# Antibody design against an acidic face of an AbrB/MazE/SpoVT family protein

The site posed a mixed chemical problem. Its many glutamates and aspartates, which are costly to strip of water, lay among arginines and aliphatic side chains, so a binder had to accommodate charged and greasy surface at close quarters. The target was an AbrB/MazE/SpoVT family DNA-binding domain-containing protein from Amycolatopsis, or possibly one domain of it, and the binder was an antibody Fv. All structures and outcomes here were computed, not measured.

Target sequence: MTKVTPDDLRVLLRSGEGSKLMLEAGQIILVQPEQAADHQGALTVASREDLRERLGSDEPDERTLQEQAEILSTEITNLGA

Starting Fv: VH: QVQLVQSGAEVKKPGSSVKVSCKASGGSIRDYQISWVRQAPGQGLEWMGWIRAFNGNTNYAQKFQGRVIITADESSNTAYMELNSLKSEDTAVYYCAKRPLPPLGNSGGNTNLGLDIWGQGTMVTVSS VL: DIVLTQTPLSLPVSLGDQASISCRSSQSLLDSEGNNRLHWYLQKPGQSPKLLIYKASNRASGVPDRFSGSGSGTDFTLKISRVEAEDLGVYFCSQNLLGTPITFGAGTKLELK

Binder residues carry HC or LC for the heavy or light chain, and unprefixed residues belong to the target. Numbering runs sequentially along each chain and follows no antibody scheme. A script chose the mutations and applied them to the best design so far, called the template. The first template, the starting Fv, could not be placed on the target with confidence.

## CDR-H3 and CDR-L1

Where HC P102D + HC L113R + LC S32K was introduced, predicted affinity slipped. All three mutations put charges into these loops, but neither design had a reliable pose, so no contact could explain the result.

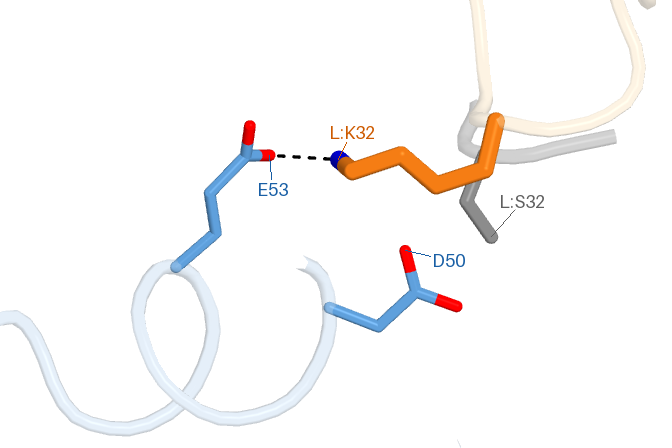
LC S32K near target D50 and E53, with the old binder laid onto the new pose, the old side chain gray, the new one orange and target residues blue. The close-ups each come from a single predicted structure, whose polar contacts are dashed; the text goes by what most predictions agree on, which may be fewer bonds.

The predicted affinity of the HC L101A + HC L104E variant came out behind the template's. One CDR-H3 leucine was shortened and another became an acid. Losing hydrophobic surface may have mattered, although the binding mode remained unresolved.

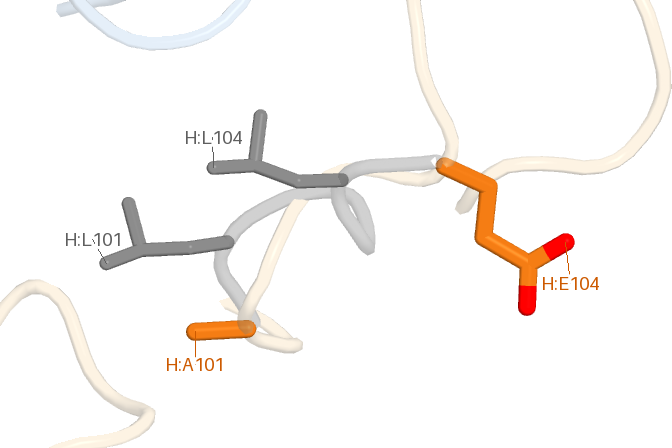
HC L104E + HC L101A, with the old binder laid onto the new pose and no target residue close enough to draw.

The computed binding call for HC N106Y was a gain. The Fv now took a defined position, with this CDR-H3 tyrosine against target L43 and L79. Its ring plausibly offered those leucines a nonpolar surface that asparagine lacked. This design became the template.

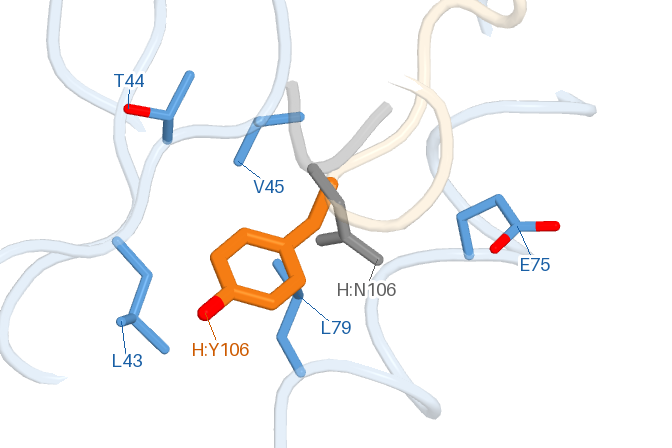
HC N106Y with target L43, T44, V45, E75 and L79.

## The loops around the target's E49–L55 helix

The HC R52I + LC D31N change seemed to help predicted binding greatly. In CDR-H2, the arginine had hydrogen-bonded to the backbone of E53 and R54, whereas isoleucine only grazed that stretch. In CDR-L1, the aspartate had sat close to E49, and asparagine removed that pairing of like charges. HC G105 also gained a backbone hydrogen bond with V45, while LC S32 lost its bond to E49. Relief of repulsion was a plausible contributor, but neither mutation was tested alone. Both were kept.

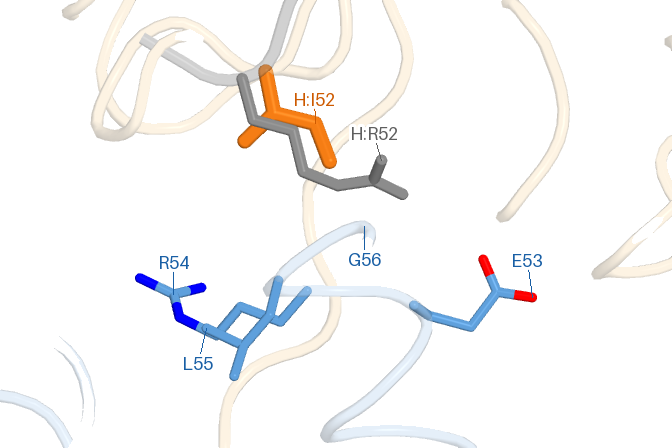
HC R52I with target E53, R54, L55 and G56.

With HC N57A + HC R99K included, the binder was expected to outbind the template. The CDR-H2 alanine gave up a hydrogen bond to the L55 backbone, and the CDR-H3 lysine preserved arginine's salt bridge with E53. Elsewhere, HC L113 settled against E53 and LC L98 against E49, while HC P102 left D50 and HC Y106 left L79. These exchanges offered no clear cause. The pair was carried forward.

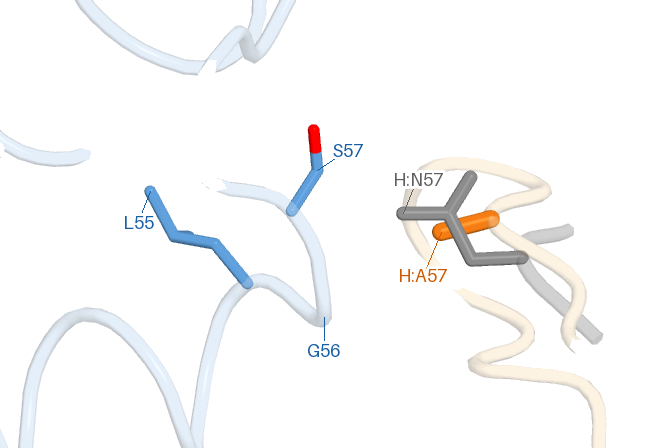
HC N57A with target L55, G56 and S57.

## The CDR-H3 tip and the CDR-L1 edge

HC G105I + HC Y106N + LC E33K likely made a tighter binder, according to the prediction. Glycine's backbone bond with V45 gave way to isoleucine packing against V45, L72 and E75. The tyrosine, by then only brushing D50, reverted to an asparagine with no lasting contact. LC E33 had hydrogen-bonded to S47 while lying against E49, and its replacement formed a salt bridge with D50. Both the added nonpolar bulk and the charge reversal suited their surroundings, though their shares could not be separated. All three entered the template.

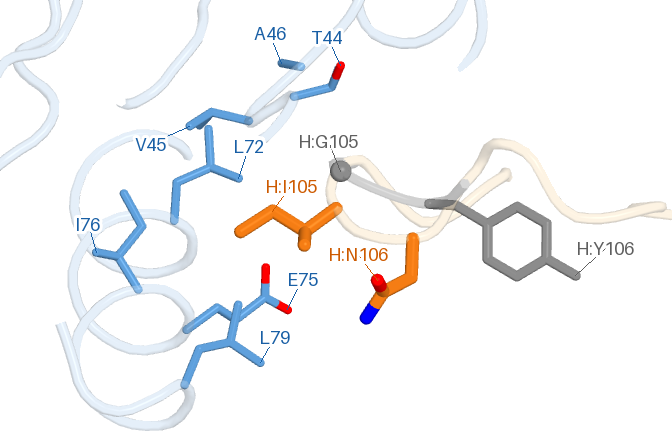
HC G105I + HC Y106N with target V45, L72, E75 and neighbors.

Where HC P103M was made, modelled affinity slipped. Proline had only skimmed D50 and R54, and methionine found no steady partner, although HC I105 reached L79. The contacts explained little; proline may have helped shape the loop.

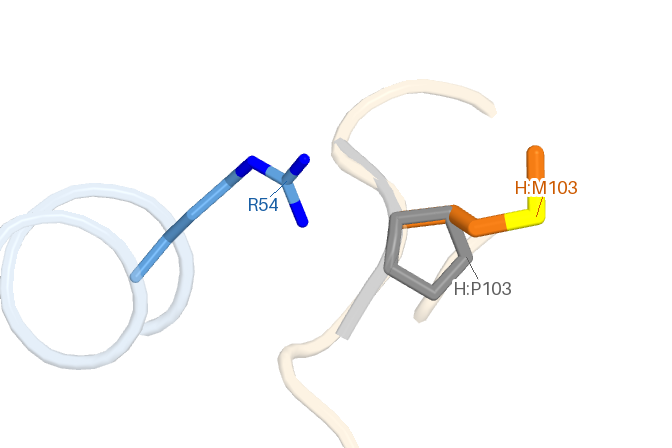
HC P103M with target R54.

Set against the template, LC N31Y + LC S32D + LC K33H came out behind in predicted affinity. Tyrosine traded a hydrogen bond to E49 for one to R52. Aspartate gained a backbone bond to E17 but brought its charge near E49, and histidine lost the D50 salt bridge. The more negative loop was probably a poorer match for this acidic edge.

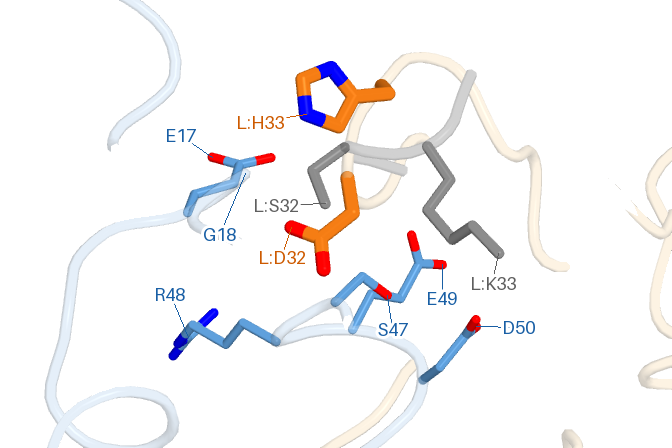
LC S32D + LC K33H with target E17, E49, D50 and neighbors.

The computed call for HC L101I + HC L104V was a loss. Isoleucine still lay against R54 but lacked leucine's backbone hydrogen bond to it. Valine kept A46, L51, R54 and L72 but no longer reached D50. Farther off, the salt bridge from HC R30 to E67 disappeared. Beta-branched side chains may have fitted this stretch less well.

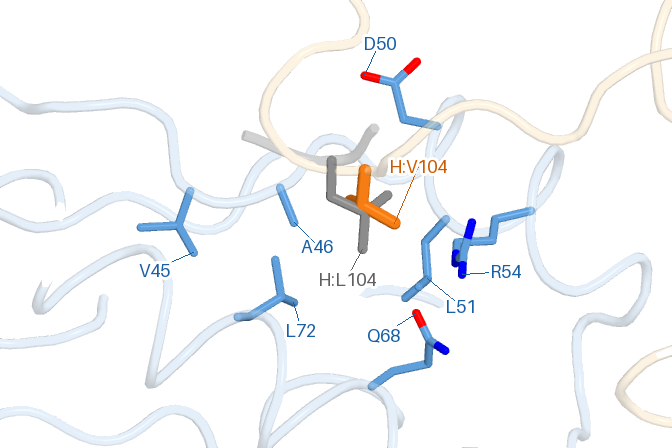
HC L104V with target A46, D50, L51, R54, L72 and neighbors.

The HC S107N change seemed to do nothing appreciable to predicted binding. Serine had grazed D50, and asparagine added only glancing approaches to K20, T44 and S47, consistent with a peripheral position. The template stayed as it was.

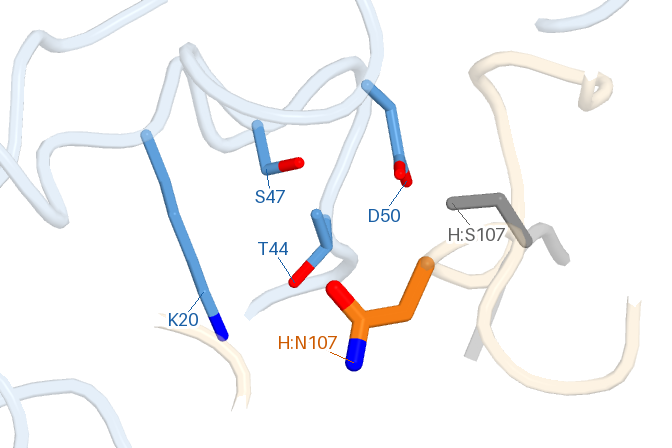
HC S107N with target K20, T44, S47 and D50.

## The light-chain contacts and the target's V45–L72 patch

With LC K33R + LC L98F included, the binder was predicted to track the template closely. Arginine maintained the D50 salt bridge, suggesting that either cation could serve. In CDR-L3, phenylalanine retained leucine's contacts with R52 and E53 and exchanged E49 for G56, while LC N31 lost its hydrogen bond to E49. Neither mutation was adopted.

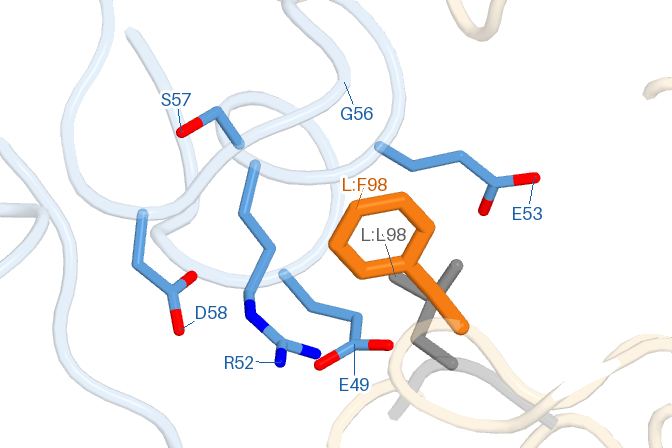
LC L98F with target E49, R52, E53, G56 and neighbors.

HC I105L likely left the modelled binder neither tighter nor looser. Leucine covered V45 and E75 as isoleucine had, and met L79 in place of L72. The patch apparently accepted either aliphatic shape, and isoleucine was retained.

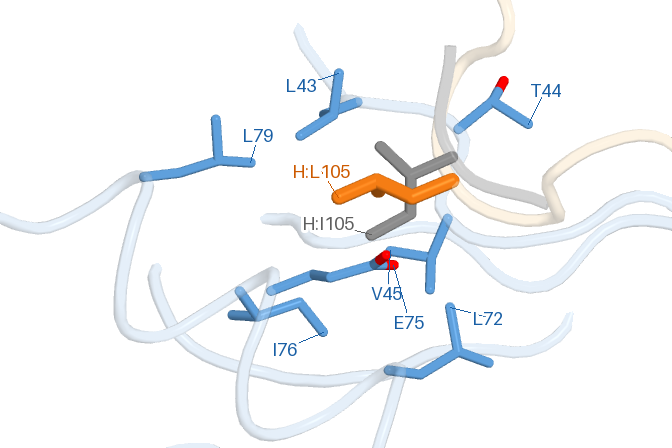
HC I105L with target V45, L72, E75, L79 and neighbors.

Where HC R30N + HC S107R was introduced, predicted affinity was preserved. CDR-H1 lost its salt bridge with E67, and the new CDR-H3 arginine merely brushed L79, where serine had brushed D50. That bridge therefore looked dispensable, unless the two effects cancelled. The template was unchanged.

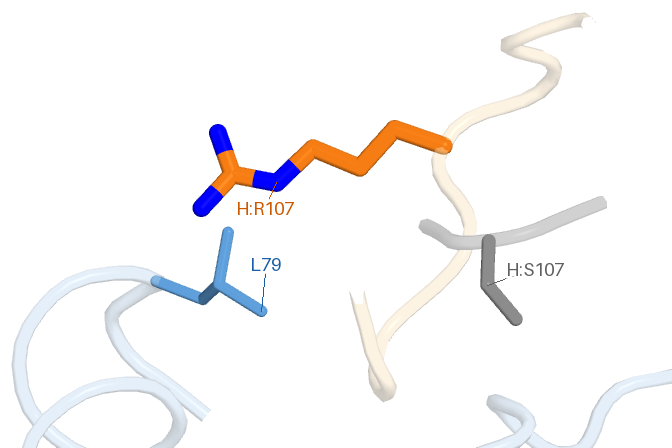
HC S107R near target L79, with the old binder laid onto the new pose.

The predicted affinity of HC I105S + LC L98D came out far behind the template's. Isoleucine had covered V45, L72 and E75, and leucine had rested on E49, R52 and E53; the variant could no longer be positioned reliably. Stripping a hydrophobic contact and placing an acid beside two glutamates were both plausible causes.

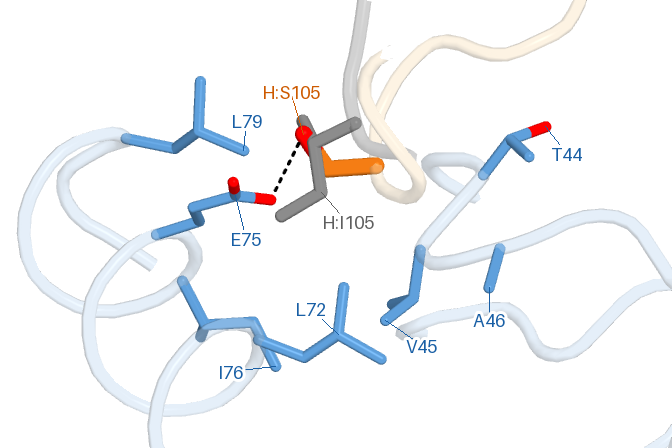
HC I105S with target V45, L72, E75 and neighbors.

The modelled binding call for HC P103L + HC I105T was a loss. Leucine, like proline, hardly met the target. Threonine hydrogen-bonded to E75 but let go of V45 and L72. An added polar bond may not have repaid the lost packing, although removing the proline could also have accounted for the result.

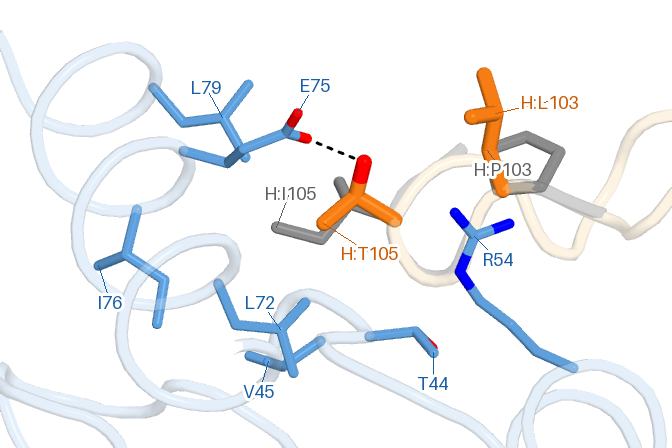
HC I105T + HC P103L with target V45, R54, L72, E75 and neighbors.

## Around target E53, R54 and L55

The HC L101F + HC L104F change seemed to hurt predicted binding. HC F101 lay against E53 and R54 without leucine's backbone hydrogen bond. HC F104 touched the same residues as before, but neighboring HC I105 lost L72. The larger rings may have kept the loop from seating fully.

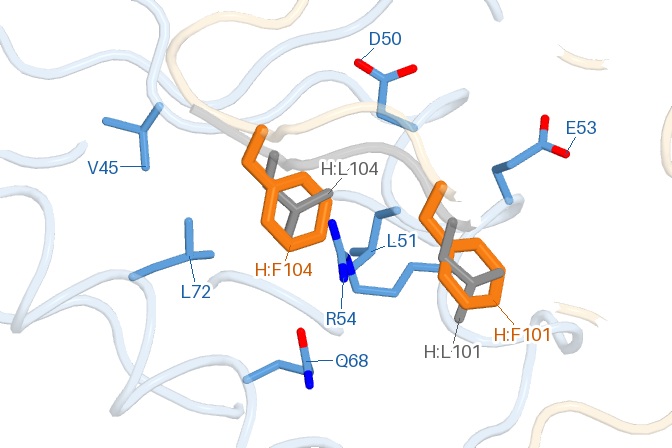
HC L104F + HC L101F with target D50, L51, E53, R54, L72 and neighbors.

With HC K99R + HC L101Q + LC S32G included, the binder was expected to underperform the template by a wide margin. Arginine kept the E53 salt bridge, and glutamine bonded to the R54 backbone, where leucine had bonded to R54 through its own backbone. Glycine exchanged serine's E17 contact for a backbone bond to E49. Meanwhile HC L104 lost A46 and D50, and LC L98 lost E49. This suggested looser packing, but did not fully explain so large a drop or identify the mutation responsible.

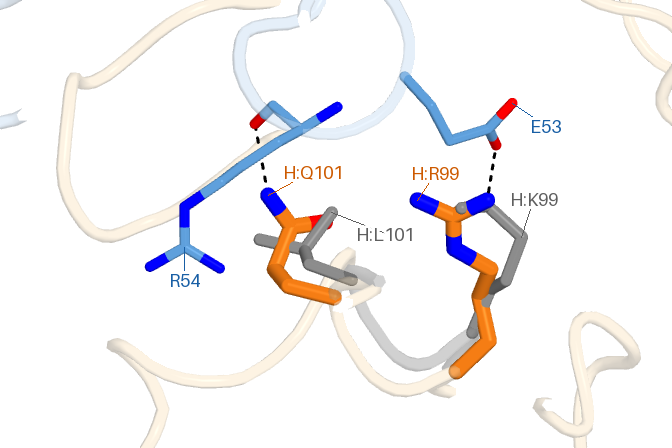
HC L101Q + HC K99R with target E53 and R54.

HC N55D likely made the binder neither tighter nor looser in the prediction. This CDR-H2 residue lost its hydrogen bond to the L55 backbone but lay against L55 and T64, while HC F54 shifted from R54 to I71. The small rearrangements may have balanced, and the mutation was not kept.

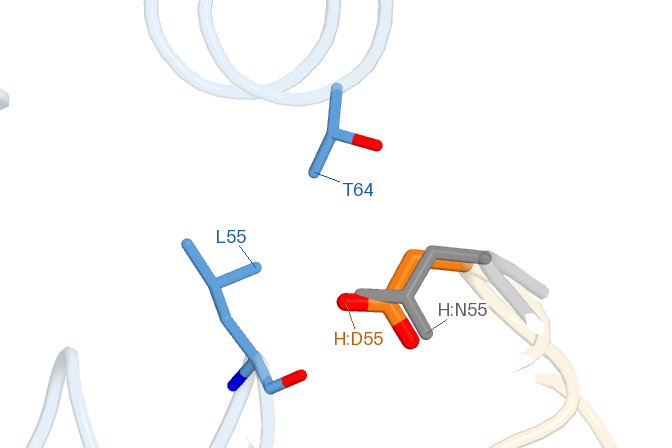
HC N55D with target L55 and T64.

## The whole interface

The best design overall was the template established by HC G105I + HC Y106N + LC E33K. It had a confidently modelled interface and was predicted to bind far better than the start, from which it differed by HC R52I + HC N57A + HC R99K + HC G105I + LC D31N + LC E33K.

Final Fv: VH: QVQLVQSGAEVKKPGSSVKVSCKASGGSIRDYQISWVRQAPGQGLEWMGWIIAFNGATNYAQKFQGRVIITADESSNTAYMELNSLKSEDTAVYYCAKKPLPPLINSGGNTNLGLDIWGQGTMVTVSS VL: DIVLTQTPLSLPVSLGDQASISCRSSQSLLNSKGNNRLHWYLQKPGQSPKLLIYKASNRASGVPDRFSGSGSGTDFTLKISRVEAEDLGVYFCSQNLLGTPITFGAGTKLELK

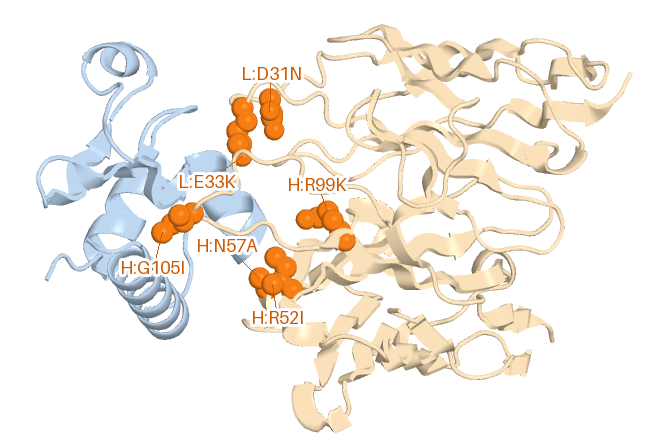
The whole final complex, with the target pale blue, the binder pale orange and side chains that differ from the start as orange spheres.

The predictions favored an aliphatic CDR-H3 tip: HC L104 among target A46, L51 and L72, isoleucine or leucine at HC 105 over V45, and HC L101 along R54, with HC P103 possibly holding the loop's shape. Around this core they favored cations facing the acids, with HC K99 and LC R37 at E53 and lysine or arginine at LC 33 beside D50. Neutral LC N31 met E49, and leucine or phenylalanine at LC 98 covered R52 and E53. HC 30, HC 55 and HC 107 tolerated the replacements tried.

The predictions disfavored designs with acids near target E49 and D50, small polar residues at HC 105, or replacements for HC L101, HC P103 and HC L104. Most of those mutations came in combinations, so the overall preference for snug aliphatic packing bordered by neutral or positive groups was better supported than any single position's share in it.